A minibinder for a hydrogenase maturation protease

How can a small protein grip a surface that is partly oily and partly charged? This site on the hydrogenase maturation protease of Amycolatopsis alkalitolerans mixes methionines, prolines and aromatic rings with acidic and basic side chains, spread over helices and loops. A binder has to cover nonpolar groups while replacing the hydrogen bonds that polar groups would otherwise make with water.

The target sequence: MLSVKRWGRSPMSGTVVLGLGNVICSDGGLGVHAISRLHQHYQFPADVELVEGGTAGLRLLPRLADADRAVLIDAVDVGAAPGTLVRLEGDDLDCYVRGVSARATGLADLLHAARQGGKSPSRLVLHGAQPAETGLGTRLSGPVAAALGMLAGRVAADLMPAPERA

The starting binder, 71 residues long: MKKKTYFINFPGTKEEFLEIVELMQENFEAYSKERARKHPSEVRKVKFTENYDEEKKEGKIEAVIEEEKLQ

Computed backbone of the complex, before any changes:
Amino acid sequence: MLSVKRWGRSPMSGTVVLGLGNVICSDGGLGVHAISRLHQHYQFPADVELVEGGTAGLRLLPRLADADRAVLIDAVDVGAAPGTLVRLEGDDLDCYVRGVSARATGLADLLHAARQGGKSPSRLVLHGAQPAETGLGTRLSGPVAAALGMLAGRVAADLMPAPERA
Amino acid sequence: MKKKTYFINFPGTKEEFLEIVELMQENFEAYSKERARKHPSEVRKVKFTENYDEEKKEGKIEAVIEEEKLQ
Repeated sequence: MLSVKRWGRSPMSGTVVLGLGNVICSDGGLGVHAISRLHQHYQFPADVELVEGGTAGLRLLPRLADADRAVLIDAVDVGAAPGTLVRLEGDDLDCYVRGVSARATGLADLLHAARQGGKSPSRLVLHGAQPAETGLGTRLSGPVAAALGMLAGRVAADLMPAPERA
Repeated sequence: MKKKTYFINFPGTKEEFLEIVELMQENFEAYSKERARKHPSEVRKVKFTENYDEEKKEGKIEAVIEEEKLQ
């Protein structure tokens, strides 16, 4: 009784926002907290889909493969001060993902699988903040919690329509 | 005919809010210019408004694009 599927041959023209991470790992849950904040304080056109991706891993592939643009939100470890906001796109994102692959994370596997599938967004951006702690805990650290509002705002700015660039 | 509406309720400082406004405005204006260039036969109504409430420490943005083909 599955008469309509989102990821069939129907064109999908839209944006997906994936909040990644684990809410019981302190700052490691940042992406999910960011989705909750976006949902609570923002309204977007119908072609923008907010997704609590959590730890779903490769099950997120259809959402990523079917979108024209994707915004990922996660804790991003670049050795900066805790709470530092980070935005990675293009070569910078590729470089980060290669480094993270050496440390084994679900993000690298997801992005690699999307590229291998031959259908991926024309624009892919990673937003995040430098974590202070990722041990057991359900609360964001002080610095990361203080950065959450601005993180969500910067994600929302990317969700505005933008000109197509060659 | 297409209409895209964005509403933002941004709790934060005025400085943070104005940074977000600038980022959104730049994207919104660039998009509007590109749409006008690619679709000159469409009528395009564009609204971008913002205000910041100092007492509540909240900013609000409304951004709307509405497009119609000329008859």

All structures and binding effects here are model predictions, and experiments might show otherwise.

The binder's first strand runs along target residues His41 to Pro45, while its helix extends from the target's Met150 toward Glu164. Each mutant is made from, and compared with, the baseline: the best design so far, initially the starting binder.

1. Is the Y6V, F7N mutant predicted to be a stronger binder? No, a much weaker one. In the binder's first strand, Tyr6 touches the target's Phe44, Pro45, Met160 and Pro161 and hydrogen-bonds to the backbone of Leu159, while binder Phe7 pairs its backbone with target Gln43. The mutant has no reliable placement on the target. Valine lacks tyrosine's reach and hydroxyl, a plausible cause, but F7N may contribute.

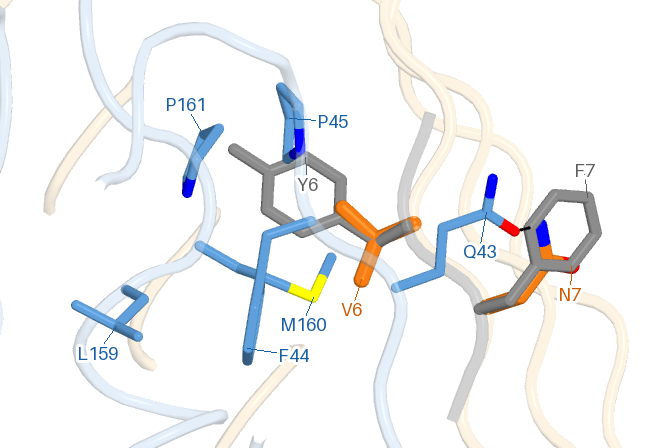
Y6V and F7N near target Gln43, Phe44, Pro45 and Leu159 to Pro161, with old side chains gray, new ones orange and target residues blue. Dashes in these pictures mark polar contacts in a single prediction; the description keeps to bonds found in a majority of the models.

2. What is the expected binding outcome of F10E? Probably diminished binding. Binder Phe10, on the same strand, rests against the target's Gly149 and Met150. With glutamate there, the binding arrangement becomes uncertain. A carboxylate may be costly to shield from water beside these uncharged residues, though no dependable structure confirms that.

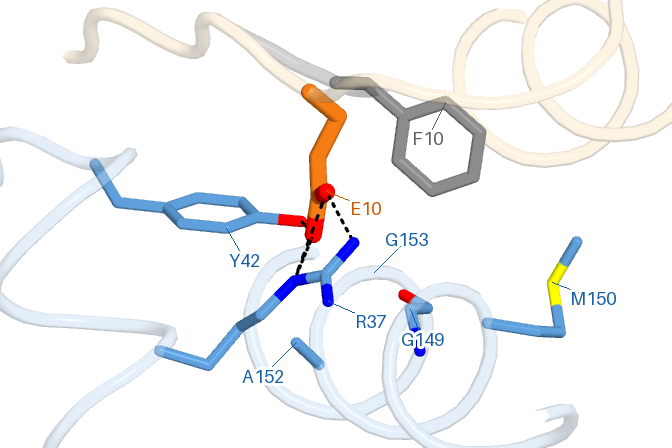
F10E with target Arg37, Tyr42, Gly149, Met150 and Gly153.

3. Is the pair E16H and A63W expected to enhance or reduce affinity? It is expected to reduce it greatly. The binder's helical Glu16 lies against target Met150, and Ala63, on the binder's third strand, only grazes target Met160. The mutant cannot be positioned with confidence. Tryptophan might crowd the space that alanine occupies, or histidine might fit poorly beside the methionine; this mutant cannot separate the two.

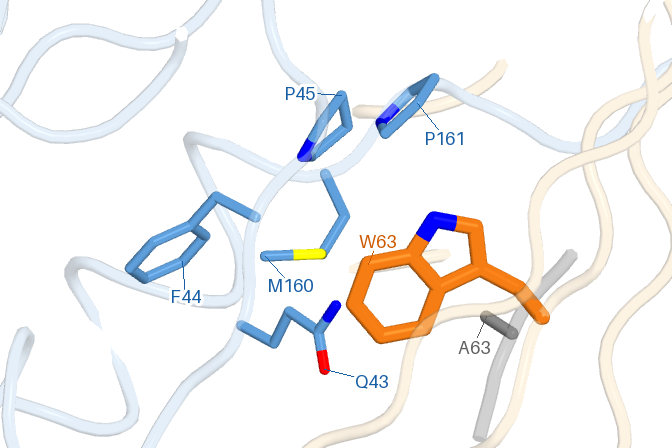
A63W with target Phe44, Pro45, Met160 and Pro161.

4. Do L23A and Y31H together leave the target more firmly bound in the model? No, less firmly. Both lie in the binder's helix. Leu23 leans on target Ala157, which alanine scarcely reaches, and His31 keeps target Pro161 but gives up Ala162. Binder Phe28 also loses target Met160, and binder Ala30 and Glu34 lose target Pro163, although binder Arg35 gains target Glu164. Looser seating of the helix may explain the decline.

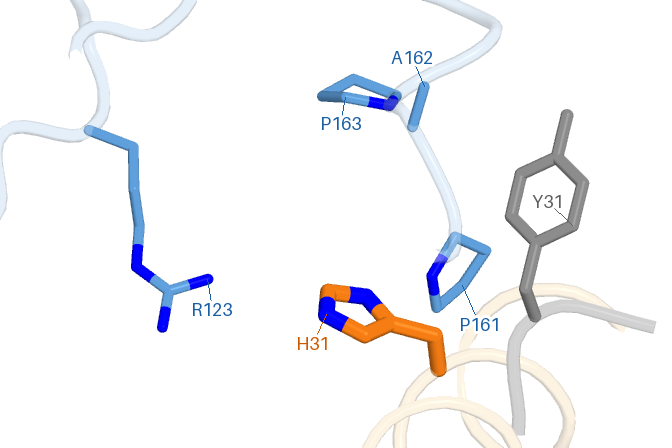
Y31H with target Pro161, Ala162 and Pro163.

5. True or false: relative to the baseline, F10L is predicted to favor binding. False; it is predicted to disfavor binding strongly. Leucine keeps the nonpolar character of binder Phe10, yet no trustworthy arrangement replaces the ring's contacts with target Gly149 and Met150. Charge therefore cannot explain every loss at this position. Side-chain shape may matter, but the contacts do not settle it.

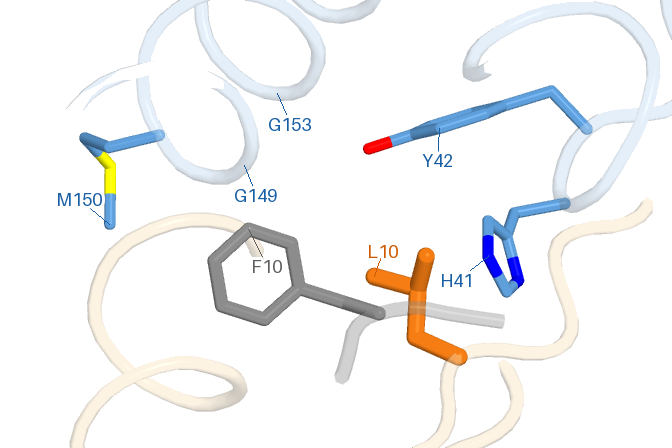
F10L with target His41, Tyr42, Gly149, Met150 and Gly153.

6. Does E16L with I65V strengthen the binder's modelled hold? No, it gets much weaker. Binder Glu16 touches target Met150, whereas Ile65, on the binder's third strand, has no lasting target contact. Leucine seems a natural neighbor for methionine, but the mutant's placement is unreliable. Both mutants that replace Glu16 fare badly, which hints at a role for it, although each carries a second mutation.

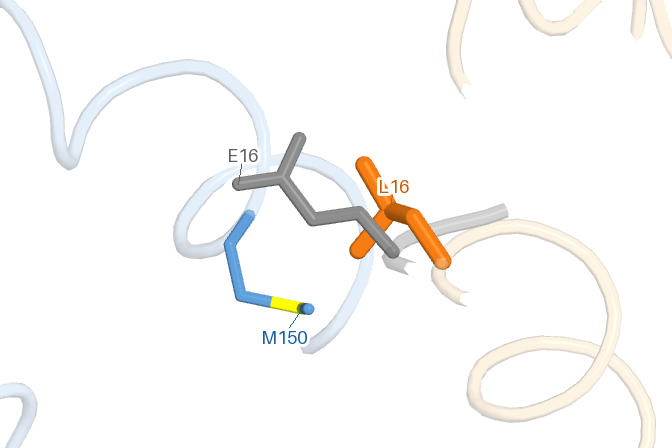
E16L beside target Met150.

7. Is the F28L mutant a stronger binder by prediction? Yes, far stronger. In the binder's helix, Phe28 touches target Met160, and Leu28 reaches both Met160 and Pro161. Binder Tyr6 adds a contact with target Leu159, and binder Ile65 with target Pro161. The smaller, still nonpolar leucine probably lets helix and strands settle more closely around this stretch of the target. F28L enters the baseline.

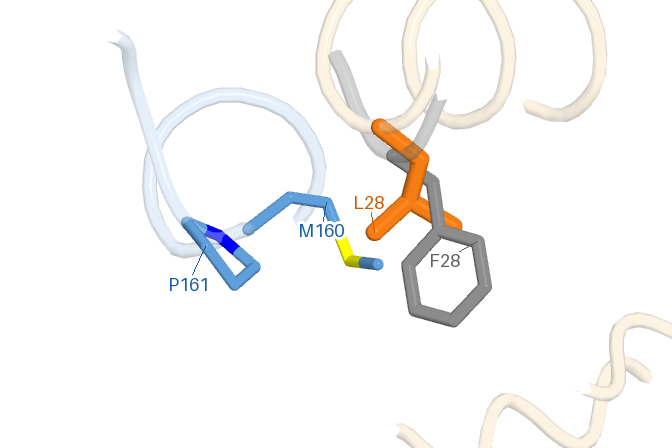
F28L with target Met160 and Pro161.

8. What binding outcome is expected from Y6F with E34F? Probably greatly diminished binding. Binder Phe6 keeps tyrosine's nonpolar contacts but has no hydroxyl to bond with the backbone of target Leu159. In the binder's helix, Phe34 touches target Pro163 and Glu164 but loses glutamate's hydrogen bond to the Glu164 backbone. Either lost bond could matter, and the retained nonpolar contacts apparently cannot compensate.

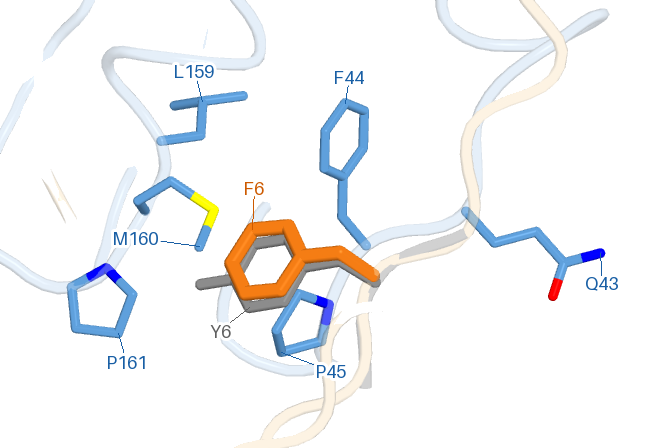
Y6F with target Phe44, Pro45, Leu159, Met160 and Pro161.

9. Are F7K and N27K together expected to be affinity-enhancing or affinity-reducing? Enhancing. Binder Lys7 preserves the backbone pairing and contact with target Gln43. In the helix, Lys27 trades asparagine's hydrogen bond to the target's Ala157 backbone for a salt bridge with Asp158 and contact with Met160, despite approaching the positive Arg87. Binder Ala30 loses target Pro163, and binder Glu34 its bond to target Glu164. The salt bridge plausibly drives the gain, but neither mutation is tested alone. Both join the baseline.

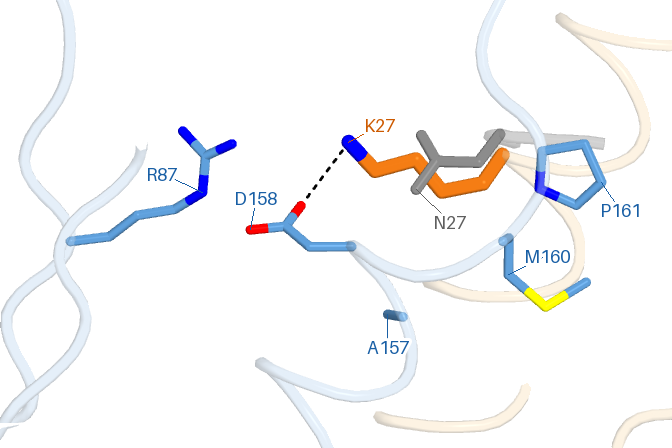
N27K with target Arg87, Ala157, Asp158 and Met160.

10. Would K4M with M24V leave the target more firmly bound than the baseline does? No, about as firmly, the prediction says. On the binder's first strand, Met4 keeps target Pro45 and exchanges lysine's salt bridge with Asp47 for contact with Pro161. Helical Val24 touches target Ala157 and Met160 just as methionine does, while binder Tyr6 loses its nonpolar contact with target Leu159. Gains and losses may cancel, and the baseline stands.

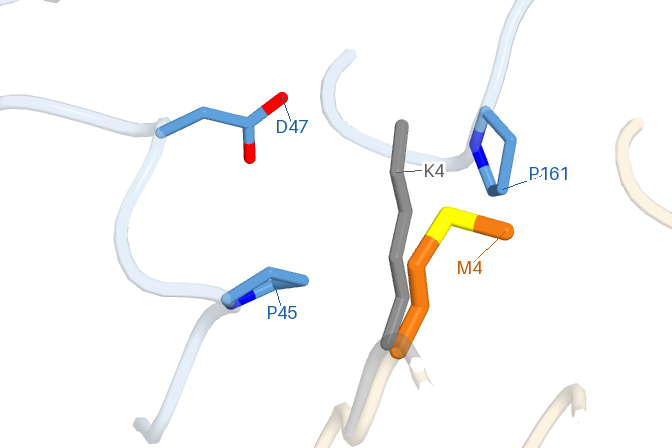
K4M with target Pro45, Asp47 and Pro161.

11. True or false: Y6M with I8L would favor binding in the model. False; it would strongly disfavor it. Binder Met6 touches target Phe44, Ala156, Leu159 and Met160, but loses Pro45, Pro161 and the hydrogen bond to Leu159. Binder Leu8 keeps isoleucine's contact with target Tyr42, and binder Met24 gains target Ala156. Suspicion falls on losing the tyrosine's ring and hydroxyl, though I8L is not cleared.

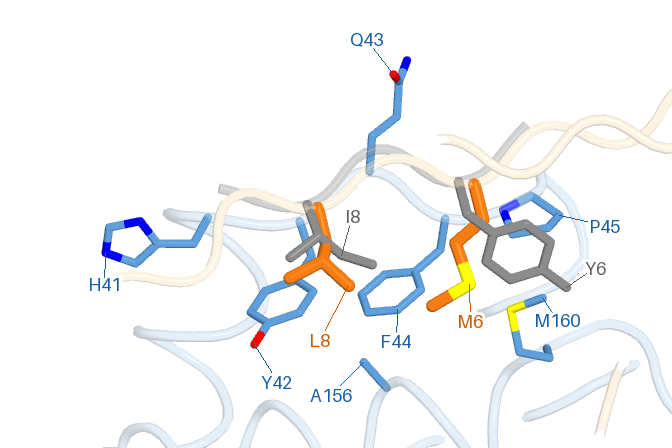
Y6M and I8L with target Tyr42, Phe44, Pro45, Ala156 and Met160.

12. Do E34D and R35G strengthen the predicted hold on the target? No, it stays roughly where it is. In the binder's helix, Asp34 keeps target Pro163 and bonds to the backbone of Glu164, though close to that residue's like charge. Gly35 forfeits arginine's salt bridge with target Glu164, but binder Arg44 forms one instead and binder His39 adds a contact there. Binder Met24 also gains target Ala156. Glu164 seems to accept alternative partners, and neither mutation is kept.

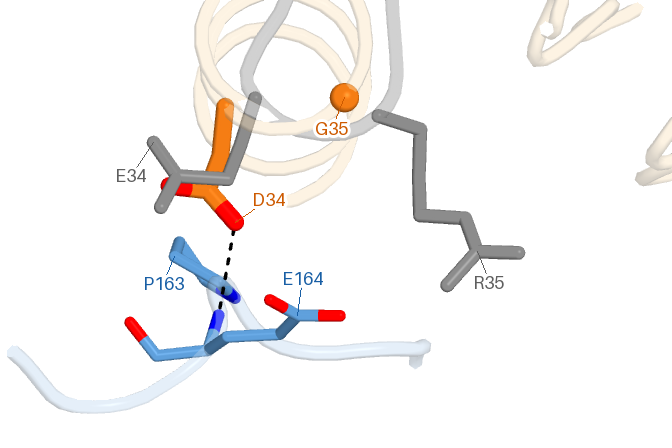
E34D and R35G with target Pro163 and Glu164.

13. Is the I20L mutant predicted to bind more strongly? No, about as well. In the binder's helix, leucine retains isoleucine's contacts with target Met150 and Gly153 but misses Arg154. Binder Asn9 loses its close contact with target His41, and binder Glu16 with target Met150. Either isomer apparently covers this patch adequately, and Ile20 stays.

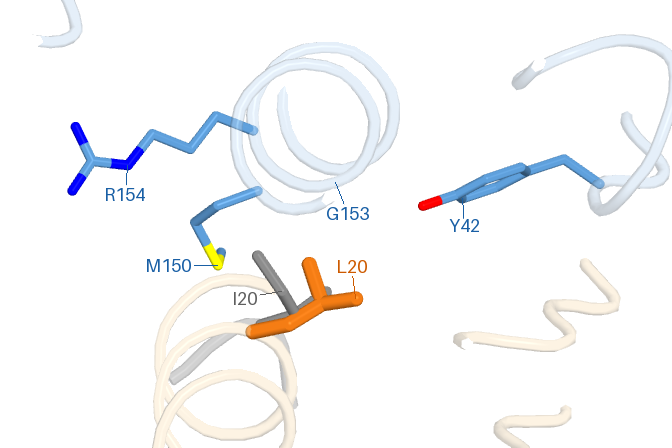
I20L with target Met150, Gly153 and Arg154.

14. What is the expected outcome of F10A with V21A? Probably improved binding. Binder Ala10 touches target His41 instead of Gly149 and Met150, while helical position 21 has no regular target contact before or after. Binder Glu16 now reaches target Gly149 and bonds to the Met150 backbone. Binder Asn9 swaps a packing contact with target His41 for another hydrogen bond, and binder Ile20 loses target Arg154. Alanine may open room that the larger glutamate and leucine would not, but V21A and the changed baseline cloud that comparison. Both mutations are carried forward.

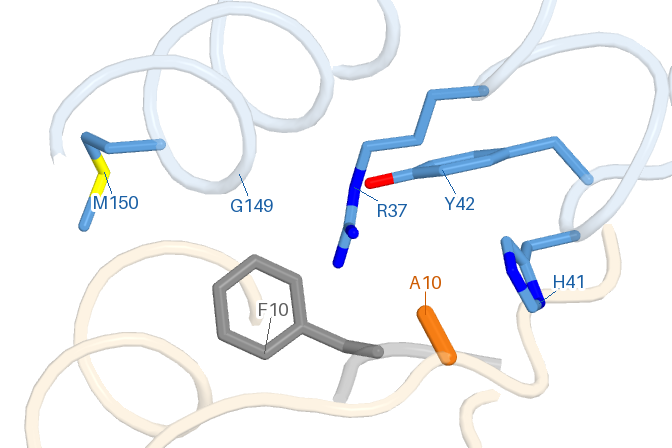
F10A with target Arg37, His41, Gly149 and Met150.

15. Is K38R expected to enhance or reduce affinity? Neither. Lys38, in the binder's helix, only brushes target Glu164, and arginine makes fuller contact without forming a salt bridge. The charge is unchanged, and extra contact near the end of the target chain seems to add little. Lys38 remains.

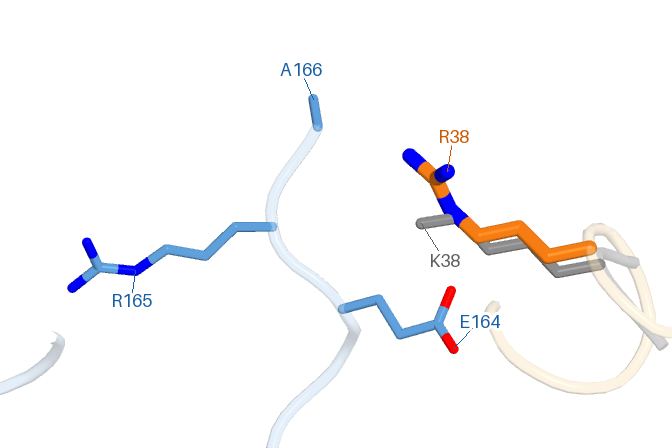
K38R with target Glu164, Arg165 and Ala166.

16. Does Y31D leave the target more firmly bound in the model? No, about as firmly. In the binder's helix, Tyr31 touches target Pro161, and aspartate touches both Pro161 and Ala162. Binder Leu28 regains target Pro161, while binder Arg35 loses its salt bridge with target Glu164. An aromatic ring seems dispensable here, suggesting that L23A may account for the decline in mutant 4, though the baselines differ. Y31D is not kept.

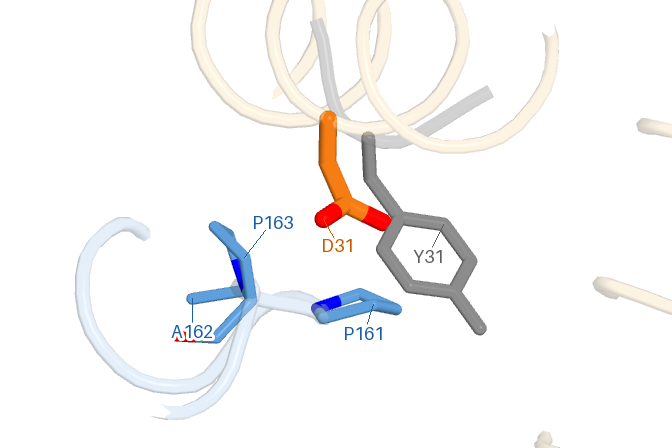
Y31D with target Pro161, Ala162 and Pro163.

The best design overall is mutant 14, which carries F7K, F10A, V21A, N27K and F28L. It is predicted to bind far better than the starting binder, and its interface is modelled with confidence.

Its sequence: MKKKTYKINAPGTKEEFLEIAELMQEKLEAYSKERARKHPSEVRKVKFTENYDEEKKEGKIEAVIEEEKLQ

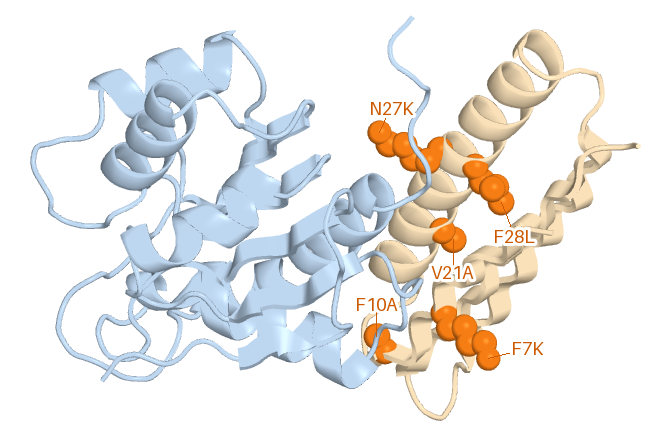
The final complex, with the target pale blue, the binder pale orange and side chains that differ from the start as orange spheres.

What, then, does this target want? The predictions favor a binder strand whose backbone pairs with target His41 and Gln43 through positions 9 and 7. They favor tyrosine at binder position 6, with its ring among the target's Phe44, Pro45, Met160 and Pro161 and its hydroxyl bonded to the Leu159 backbone. Every mutant lacking it fares much worse, though always with a second mutation.

Along the binder's helix, the clearest preference is for leucine over phenylalanine at 28, beside target Met160. The predictions also favor glutamate at 16 and isoleucine or leucine at 20, both against target Met150. Lysine at binder position 27, paired with target Asp158, and alanine at 10 are favored too, each as part of a double mutation. Binder positions 31, 34, 35 and 38, facing target Pro161 to Glu164, tolerate some substitutions without predicted gain.

The predictions argue against glutamate or leucine at binder position 10 and, less certainly, against shortening Leu23 or putting tryptophan at 63. Overall, they favor close fit and satisfied backbone hydrogen bonds over added nonpolar bulk.